# Recognition of a GNAT acetyltransferase by a nanobody

The target is a GNAT family acetyltransferase from Bacillota, possibly a single domain of the protein.

Target sequence: MEIYEVEKRTAQLLTSLLDIWEGSVRATHHFLSDAEIDRIREYVPQALTGVKHLIVAKNDRGEPVAFMGTDLDEQGDPYPLLYMKLM

The site combines helical residues from Trp21 to Val44, a loop bearing His29, Phe31 and Leu32, and a strand running from Tyr79 to Lys85. The binder is a 124-residue nanobody.

Starting sequence: QVQLQQSGGGLVQAGGSLRLSCAASGRTSGIIVIGWFRQAPGKEREFVGGIILAIDLPTYADSVRGRFTISRDDAKATVYLQMNSLKPEDTAVYYCATEHNLIYFDRPESYRIWGQGTQVTVSS

The two are predicted to dock like this:
């Protein structure tokens, strides 16, 4: 398992992370309808692009399996904004 | 810093209605979700509903769907919980909370900033 900060948020990476996001949400947010998930899905790439730091975990084959977006609070301390893992 | 000030609540008979308010102040930029939770005596805090502000998408727990409505007034930086057809089992302290992400927003532990709580009591 390797954990790294993304330097270049390529379209290929964002597509992989979006798939992780969707799989996690469908497994954990049963109260959301398919239509609601689709509405949120349209926003998720904007959120992934907008976080100050994007951290990705890769398995031994180099495939993304989790991510976290972080920002800074008013004290300058990092806190997670987005966190998803593949089930 | 962000603060959430709650208002509304009180005592109402079954079948009645109440509207709760959750006013945000301070540095409100970057808020993505406002969630509503409730806690009855001796029970854990449970998700009632929430709104994803960037896309104006309210969501609801099954126990309140069709009876509760979340709305917003951006000019006042306020989110509302309209509660209709109230039942005695809706009796609880209601909390609004906010978070900057979309991770497990139906879970209380996902939220960093909480309002002070508002008692709702529904008599039979």
């Amino acid at each position: 398992m390797e954990i790294y900060e993304v330097e270049k948020r390529t379209a290929q990476l964002l597509t992989s992370l979006l798939d992780i996001w969707e799989g996690s949400v469908r497994a954990t947010h049963h109260f959301l309808s398919d239509a609601e998930i689709d509405r949120i899905r349209e926003y998720v790439p904007q959120a992934l692009t907008g976080v100050k730091h994007l951290i990705v975990a890769k398995n031994d084959r180099g495939e993304p399996v989790a991510f976290m977006g972080t920002d800074l609070d008013e004290q300058g301390d990092p806190y997670p904004l987005l966190y998803m893992k593949l089930m | 810093q962000v603060q959430l000030q709650q208002s509304g609540g009180g005592l109402v008979q079954a079948g009645g209605s109440l509207r709760l308010s959750c006013a945000a102040s301070g540095r409100t930029s970057g808020i993505i979700v406002i969630g509503w939770f409730r806690q009855a005596p001796g029970k854990e805090r449970e998700f009632v509903g929430g709104i994803i502000l960037a896309i104006d998408l309210p969501t609801y727990a099954d126990s309140v769907r069709g009876r509760f409505t979340i709305s917003r007034d951006d000019a006042k930086a306020t989110v509302y919980l309209q509660m209709n057809s109230l039942k005695p089992e809706d009796t609880a302290v209601y909390y609004c909370a906010t978070e900057h992400n979309l991770i497990y927003f139906d879970r209380p532990e996902s939220y960093r900033i909480w309002g002070q709580g508002t008692q709702v009591t529904v008599s039979s």

Both chains are numbered sequentially, without an antibody numbering scheme. All structures and binding effects are computed, and only experiment could confirm them. Each mutant is made from and compared with the incumbent, the best design so far. The first incumbent is the starting nanobody, which cannot be placed reliably on the target.

## 1. P58K and F105L

Combining P58K in CDR2 with F105L in CDR3 gives a poorer predicted binder. Neither parent nor mutant has a dependable binding mode, so contacts cannot explain the difference.

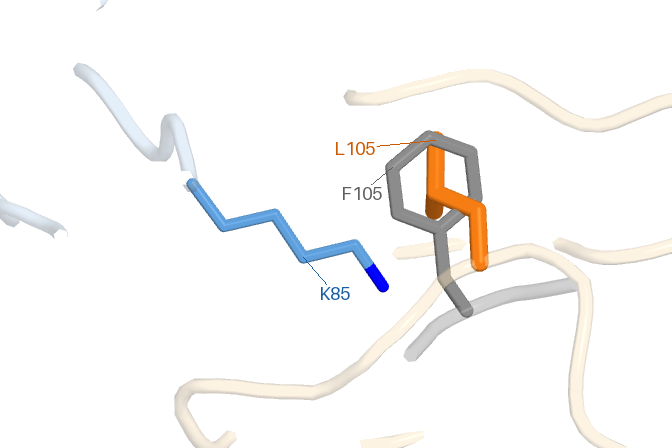
F105L near target Lys85, with the old binder laid onto the new pose (old side chain gray, new orange, target residues blue). Throughout, dashed lines are the polar contacts of just the one model drawn; the description keeps to bonds found in a majority of the models.

## 2. L57M

The CDR2 substitution L57M comes out ahead in the prediction and becomes the incumbent. A credible pose now emerges, with Met57 lying against target Glu36, Arg39 and Ile40. Methionine is longer and more flexible than leucine, which may help it settle along this helix face, where even the charged residues offer hydrocarbon stems.

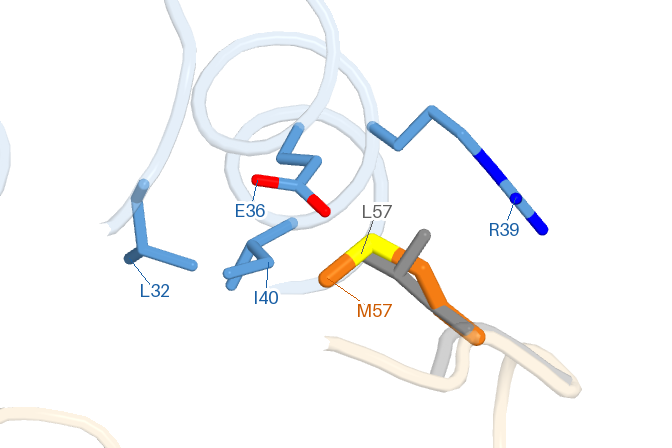
L57M with target Leu32, Glu36, Arg39 and Ile40.

## 3. P58K

On its own, P58K is predicted to impair binding severely. Pro58 only grazes target Glu36, yet with lysine the pose becomes uncertain. Proline restricts the backbone, so its value may lie in holding CDR2 in shape.

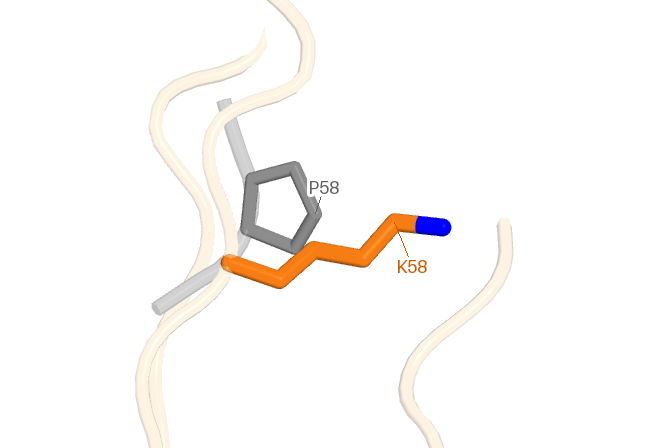
P58K, with no target residue near enough to draw.

## 4. D106E

The CDR3 mutant D106E is far inferior by the score. Asp106 rests against target Phe31, whereas the glutamate mutant has no reliable placement. The charge is unchanged, suggesting that the extra length is hard to accommodate.

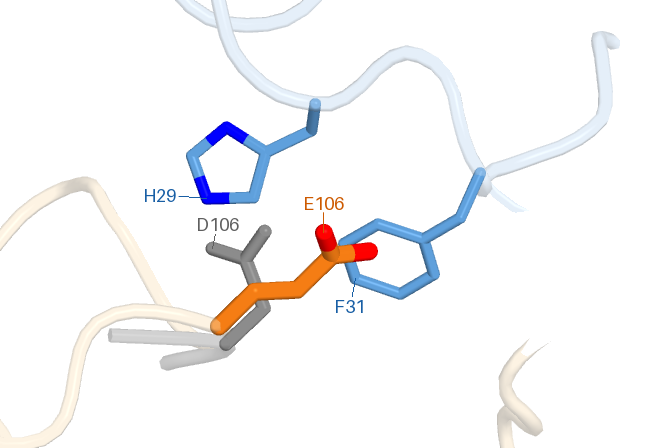
D106E laid onto the earlier pose, with target His29 and Phe31.

## 5. F105R

With F105R, the design falls far behind in the prediction. Phe105 nestles among target His29, Phe31 and Leu32, and arginine leaves the binding mode unresolved. A charged group is probably ill suited to this largely aromatic and aliphatic patch.

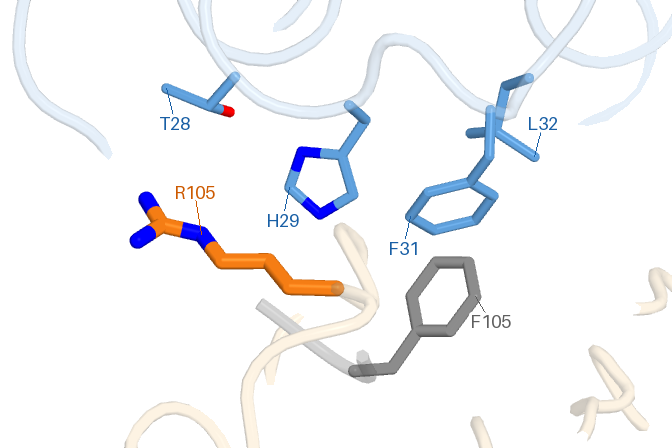
F105R with target Thr28, His29, Phe31 and Leu32.

## 6. D106G

D106G yields a better predicted binder and is carried forward. The aspartate's contact with target Phe31 gives way to a hydrogen bond from the Gly106 backbone to His29. Elsewhere, binder Ile103 loses contact with Tyr83, and binder Tyr104 loses its backbone bond to His29. Removing an acidic side chain may let CDR3 sit more comfortably against the target loop.

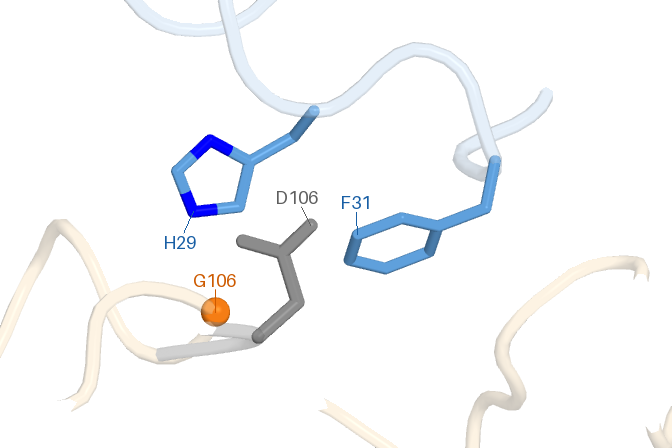
D106G with target His29 and Phe31.

## 7. I103L

I103L in CDR3 leaves predicted binding essentially unchanged and is not kept. Isoleucine touches target Trp21, Phe67 and Leu82. Leucine retains Trp21, trades the others for Val25, Tyr83 and Met84, and makes a backbone hydrogen bond to His29. This hydrophobic region appears to accept either shape.

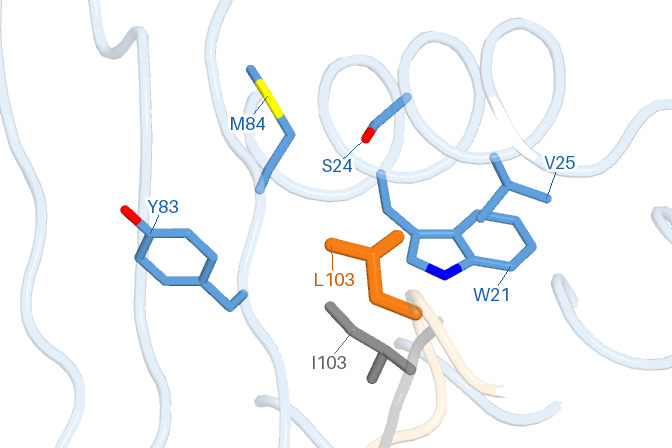
I103L with target Trp21, Ser24, Val25, Tyr83 and Met84, the old binder laid onto the new pose.

## 8. L102G

The neighboring substitution L102G makes a much poorer predicted binder. Leu102 only brushes target Tyr43 and Leu81, but without its side chain the nanobody cannot be docked with confidence. Such light contacts hardly explain the loss; glycine may make this part of CDR3 too flexible.

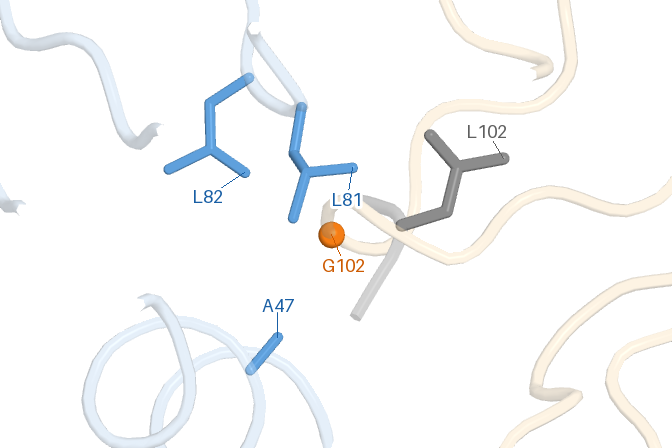
L102G laid onto the earlier pose, with target Ala47, Leu81 and Leu82.

## 9. H100R and I103G

Together, H100R and I103G in CDR3 are predicted to improve binding greatly, and the pair enters the incumbent. Arg100 lies against target Tyr79, as histidine did. Gly103 gives up isoleucine's hydrophobic contacts and only skims Leu82, Tyr83 and Met84. Arginine can pair favorably with an aromatic ring, and glycine might ease the approach to the strand, but neither is tested alone, so the credit cannot be divided.

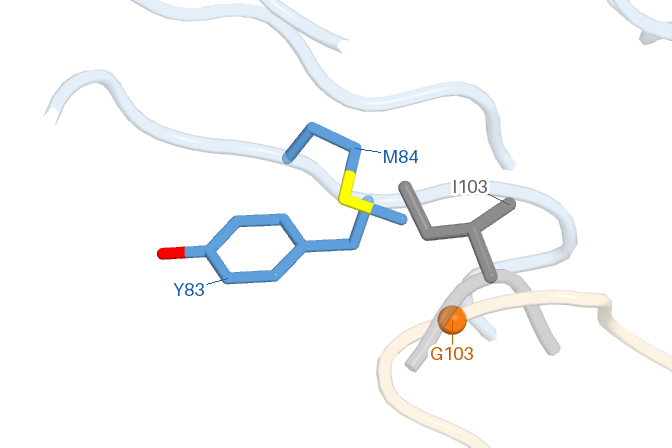
I103G with target Tyr83 and Met84, the old binder laid onto the new pose.

## 10. M57L and R107S

Pairing the reversion M57L with R107S in CDR3 is inferior by the score. Leu57 still meets target Glu36 and Ile40 but misses Arg39, while Ser107 loses the arginine's contact with Thr28. Binder Arg100 gains a hydrogen bond to Tyr79, evidently too little to compensate. The result agrees with the earlier preference for methionine, although either substitution could contribute.

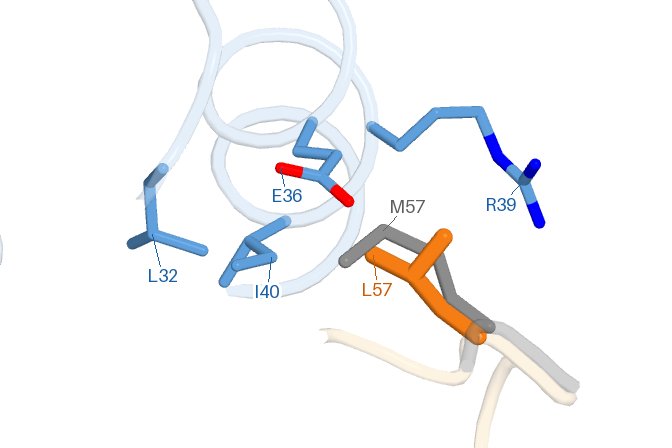
M57L with target Leu32, Glu36, Arg39 and Ile40.

## 11. G106D

Restoring aspartate with G106D puts the mutant far behind in the prediction. Asp106 hydrogen-bonds to target His29 and touches Phe31, whereas glycine offers only its backbone bond to His29. The richer contacts do not explain the result. Burying a carboxylate, or losing glycine's backbone freedom, may cost more than they return, which would also fit glutamate's poor showing.

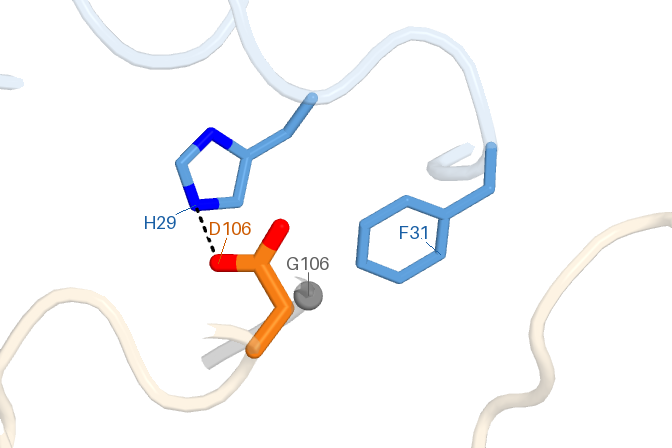
G106D with target His29 and Phe31.

## 12. G30R

The CDR1 mutant G30R is about level by the score, and the incumbent stays. Gly30 has no persistent partner, while arginine forms a salt bridge with target Asp71. Peripheral ion pairs often add little, because both charges are already well solvated by water.

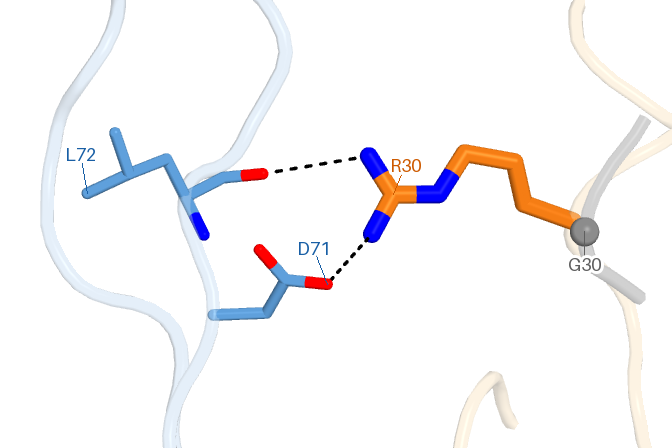
G30R with target Asp71 and Leu72.

## 13. G30R and T59I

G30R together with T59I in CDR2 is predicted to impair binding. Arg30 again pairs with target Asp71 and also bonds to the Leu72 backbone. Thr59 touches Leu32 and hydrogen-bonds to Glu36; isoleucine keeps Leu32 and adds Phe31 but has no hydroxyl for that bond. Since G30R alone is neutral, T59I is the likelier cause.

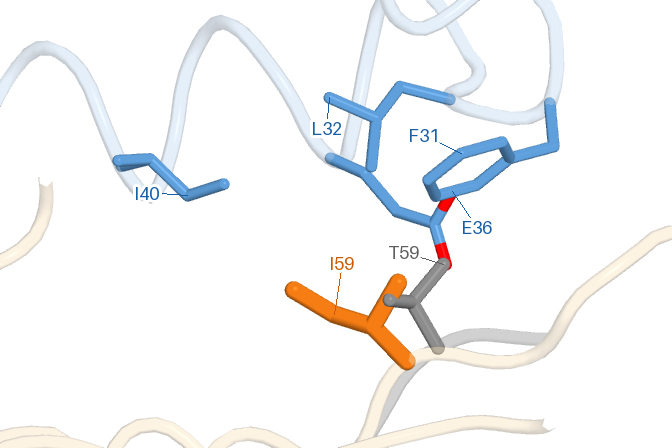
T59I with target Phe31, Leu32, Glu36 and Ile40.

## 14. P58A and T59I

A much poorer predicted binder results from P58A with T59I. Ala58 grazes target Glu36 just as proline does, and Ile59 again exchanges the Glu36 hydrogen bond for contact with Phe31. The larger drop than in the preceding mutant hints that proline's rigidity matters, though P58A is not tested alone.

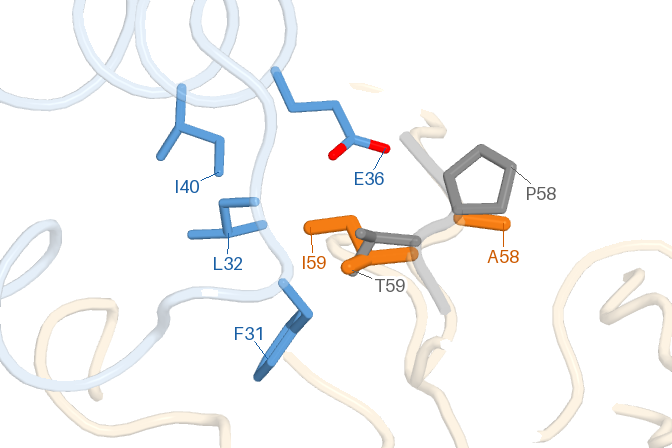
T59I and P58A with target Phe31, Leu32, Glu36 and Ile40.

## 15. T59K

T59K comes out far behind in the prediction. Threonine's contacts with target Leu32 and Glu36 give way to an ill-defined pose, even though lysine could in principle pair with glutamate. Taken with the isoleucine mutants, this suggests that the position needs a compact hydrogen-bonding side chain.

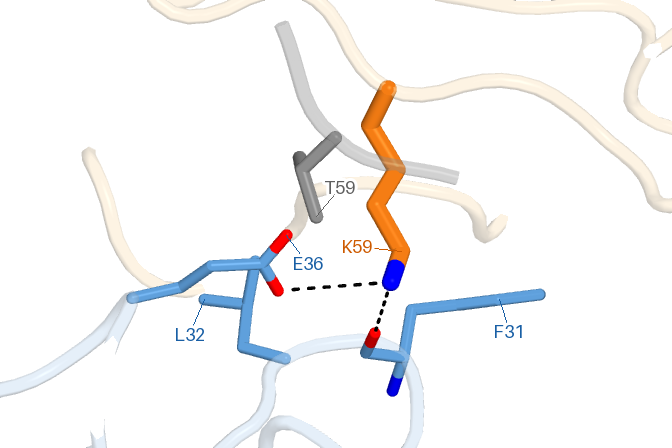
T59K with target Phe31, Leu32 and Glu36.

## 16. F105W

Enlarging the ring with F105W is predicted to impair binding sharply. Tryptophan keeps phenylalanine's backbone bond to target His29 and its contacts with His29, Leu32 and Ile40, but loses Phe31. Binder Thr59 also parts from Glu36, and binder Arg112 from Tyr79. New contacts join binder Arg27, Asp56 and Asn101 to target Gln75, Arg39 and Tyr83, respectively. The bulkier ring seems to shift the whole interface into a less favorable fit.

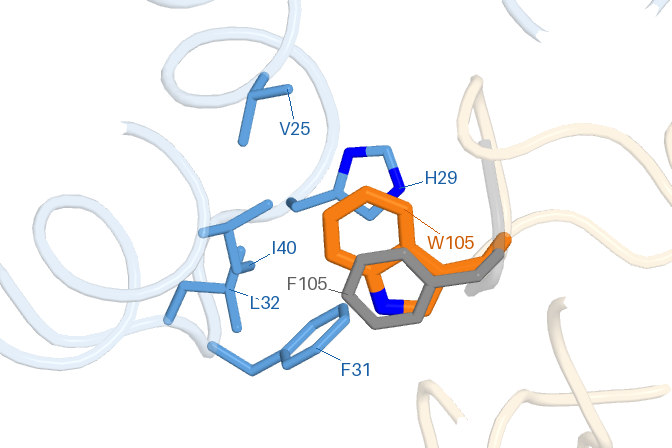
F105W with target Val25, His29, Phe31, Leu32 and Ile40.

## 17. E99A

The CDR3 substitution E99A is inferior by the score. Glu99 hydrogen-bonds to target Tyr79, whereas alanine makes no lasting contact. Binder Tyr104 gains a contact with Thr28, which apparently does not make up for the missing polar anchor.

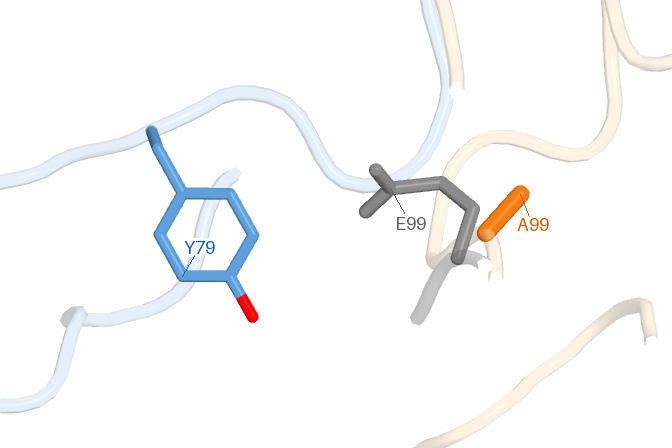
E99A with target Tyr79.

## The resulting design

The best design is mutant 9, carrying L57M, H100R, I103G and D106G. It is a far better predicted binder than the starting nanobody, although its interface is modelled with only moderate confidence.

Final sequence: QVQLQQSGGGLVQAGGSLRLSCAASGRTSGIIVIGWFRQAPGKEREFVGGIILAIDMPTYADSVRGRFTISRDDAKATVYLQMNSLKPEDTAVYYCATERNLGYFGRPESYRIWGQGTQVTVSS

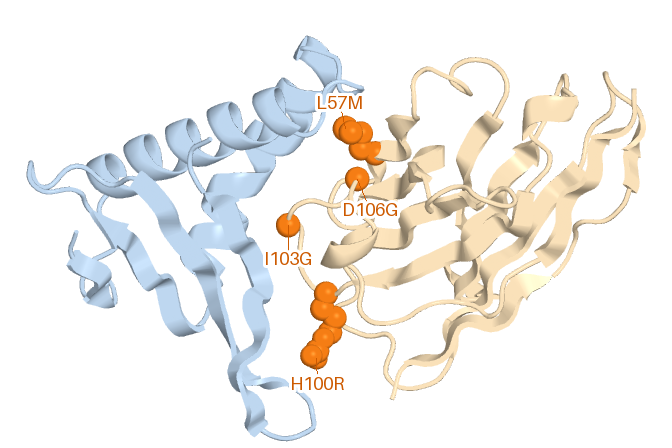
The final complex, with the target pale blue, the binder pale orange and the side chains that differ from the start as orange spheres.

## What the target asks of a binder

Along the target helix bearing Glu36, Arg39 and Ile40, the predictions favor flexible, nonpolar methionine at binder position 57, proline at 58 and threonine's compact hydroxyl at 59. Binder Ile52, Ala54 and Ile55 cover target Ile40 and Tyr43, and framework Arg65 forms a salt bridge with Glu36, though these positions are not varied.

At the target's His29–Leu32 loop, the preference is for phenylalanine at binder position 105 and glycine at 106, both bonding to His29 through their backbones. Along the strand, it is for Glu99 as a hydrogen-bond partner of target Tyr79, Arg100 in combination with Gly103, and a retained Leu102, whose backbone pairs with that of target Leu81 in the final model.

The predictions argue against acidic side chains at 106, arginine or tryptophan at 105, glycine at 102, lysine at 58, and lysine or probably isoleucine at 59. A peripheral salt bridge to target Asp71 brings no clear gain: here, fit appears to matter more than added contacts.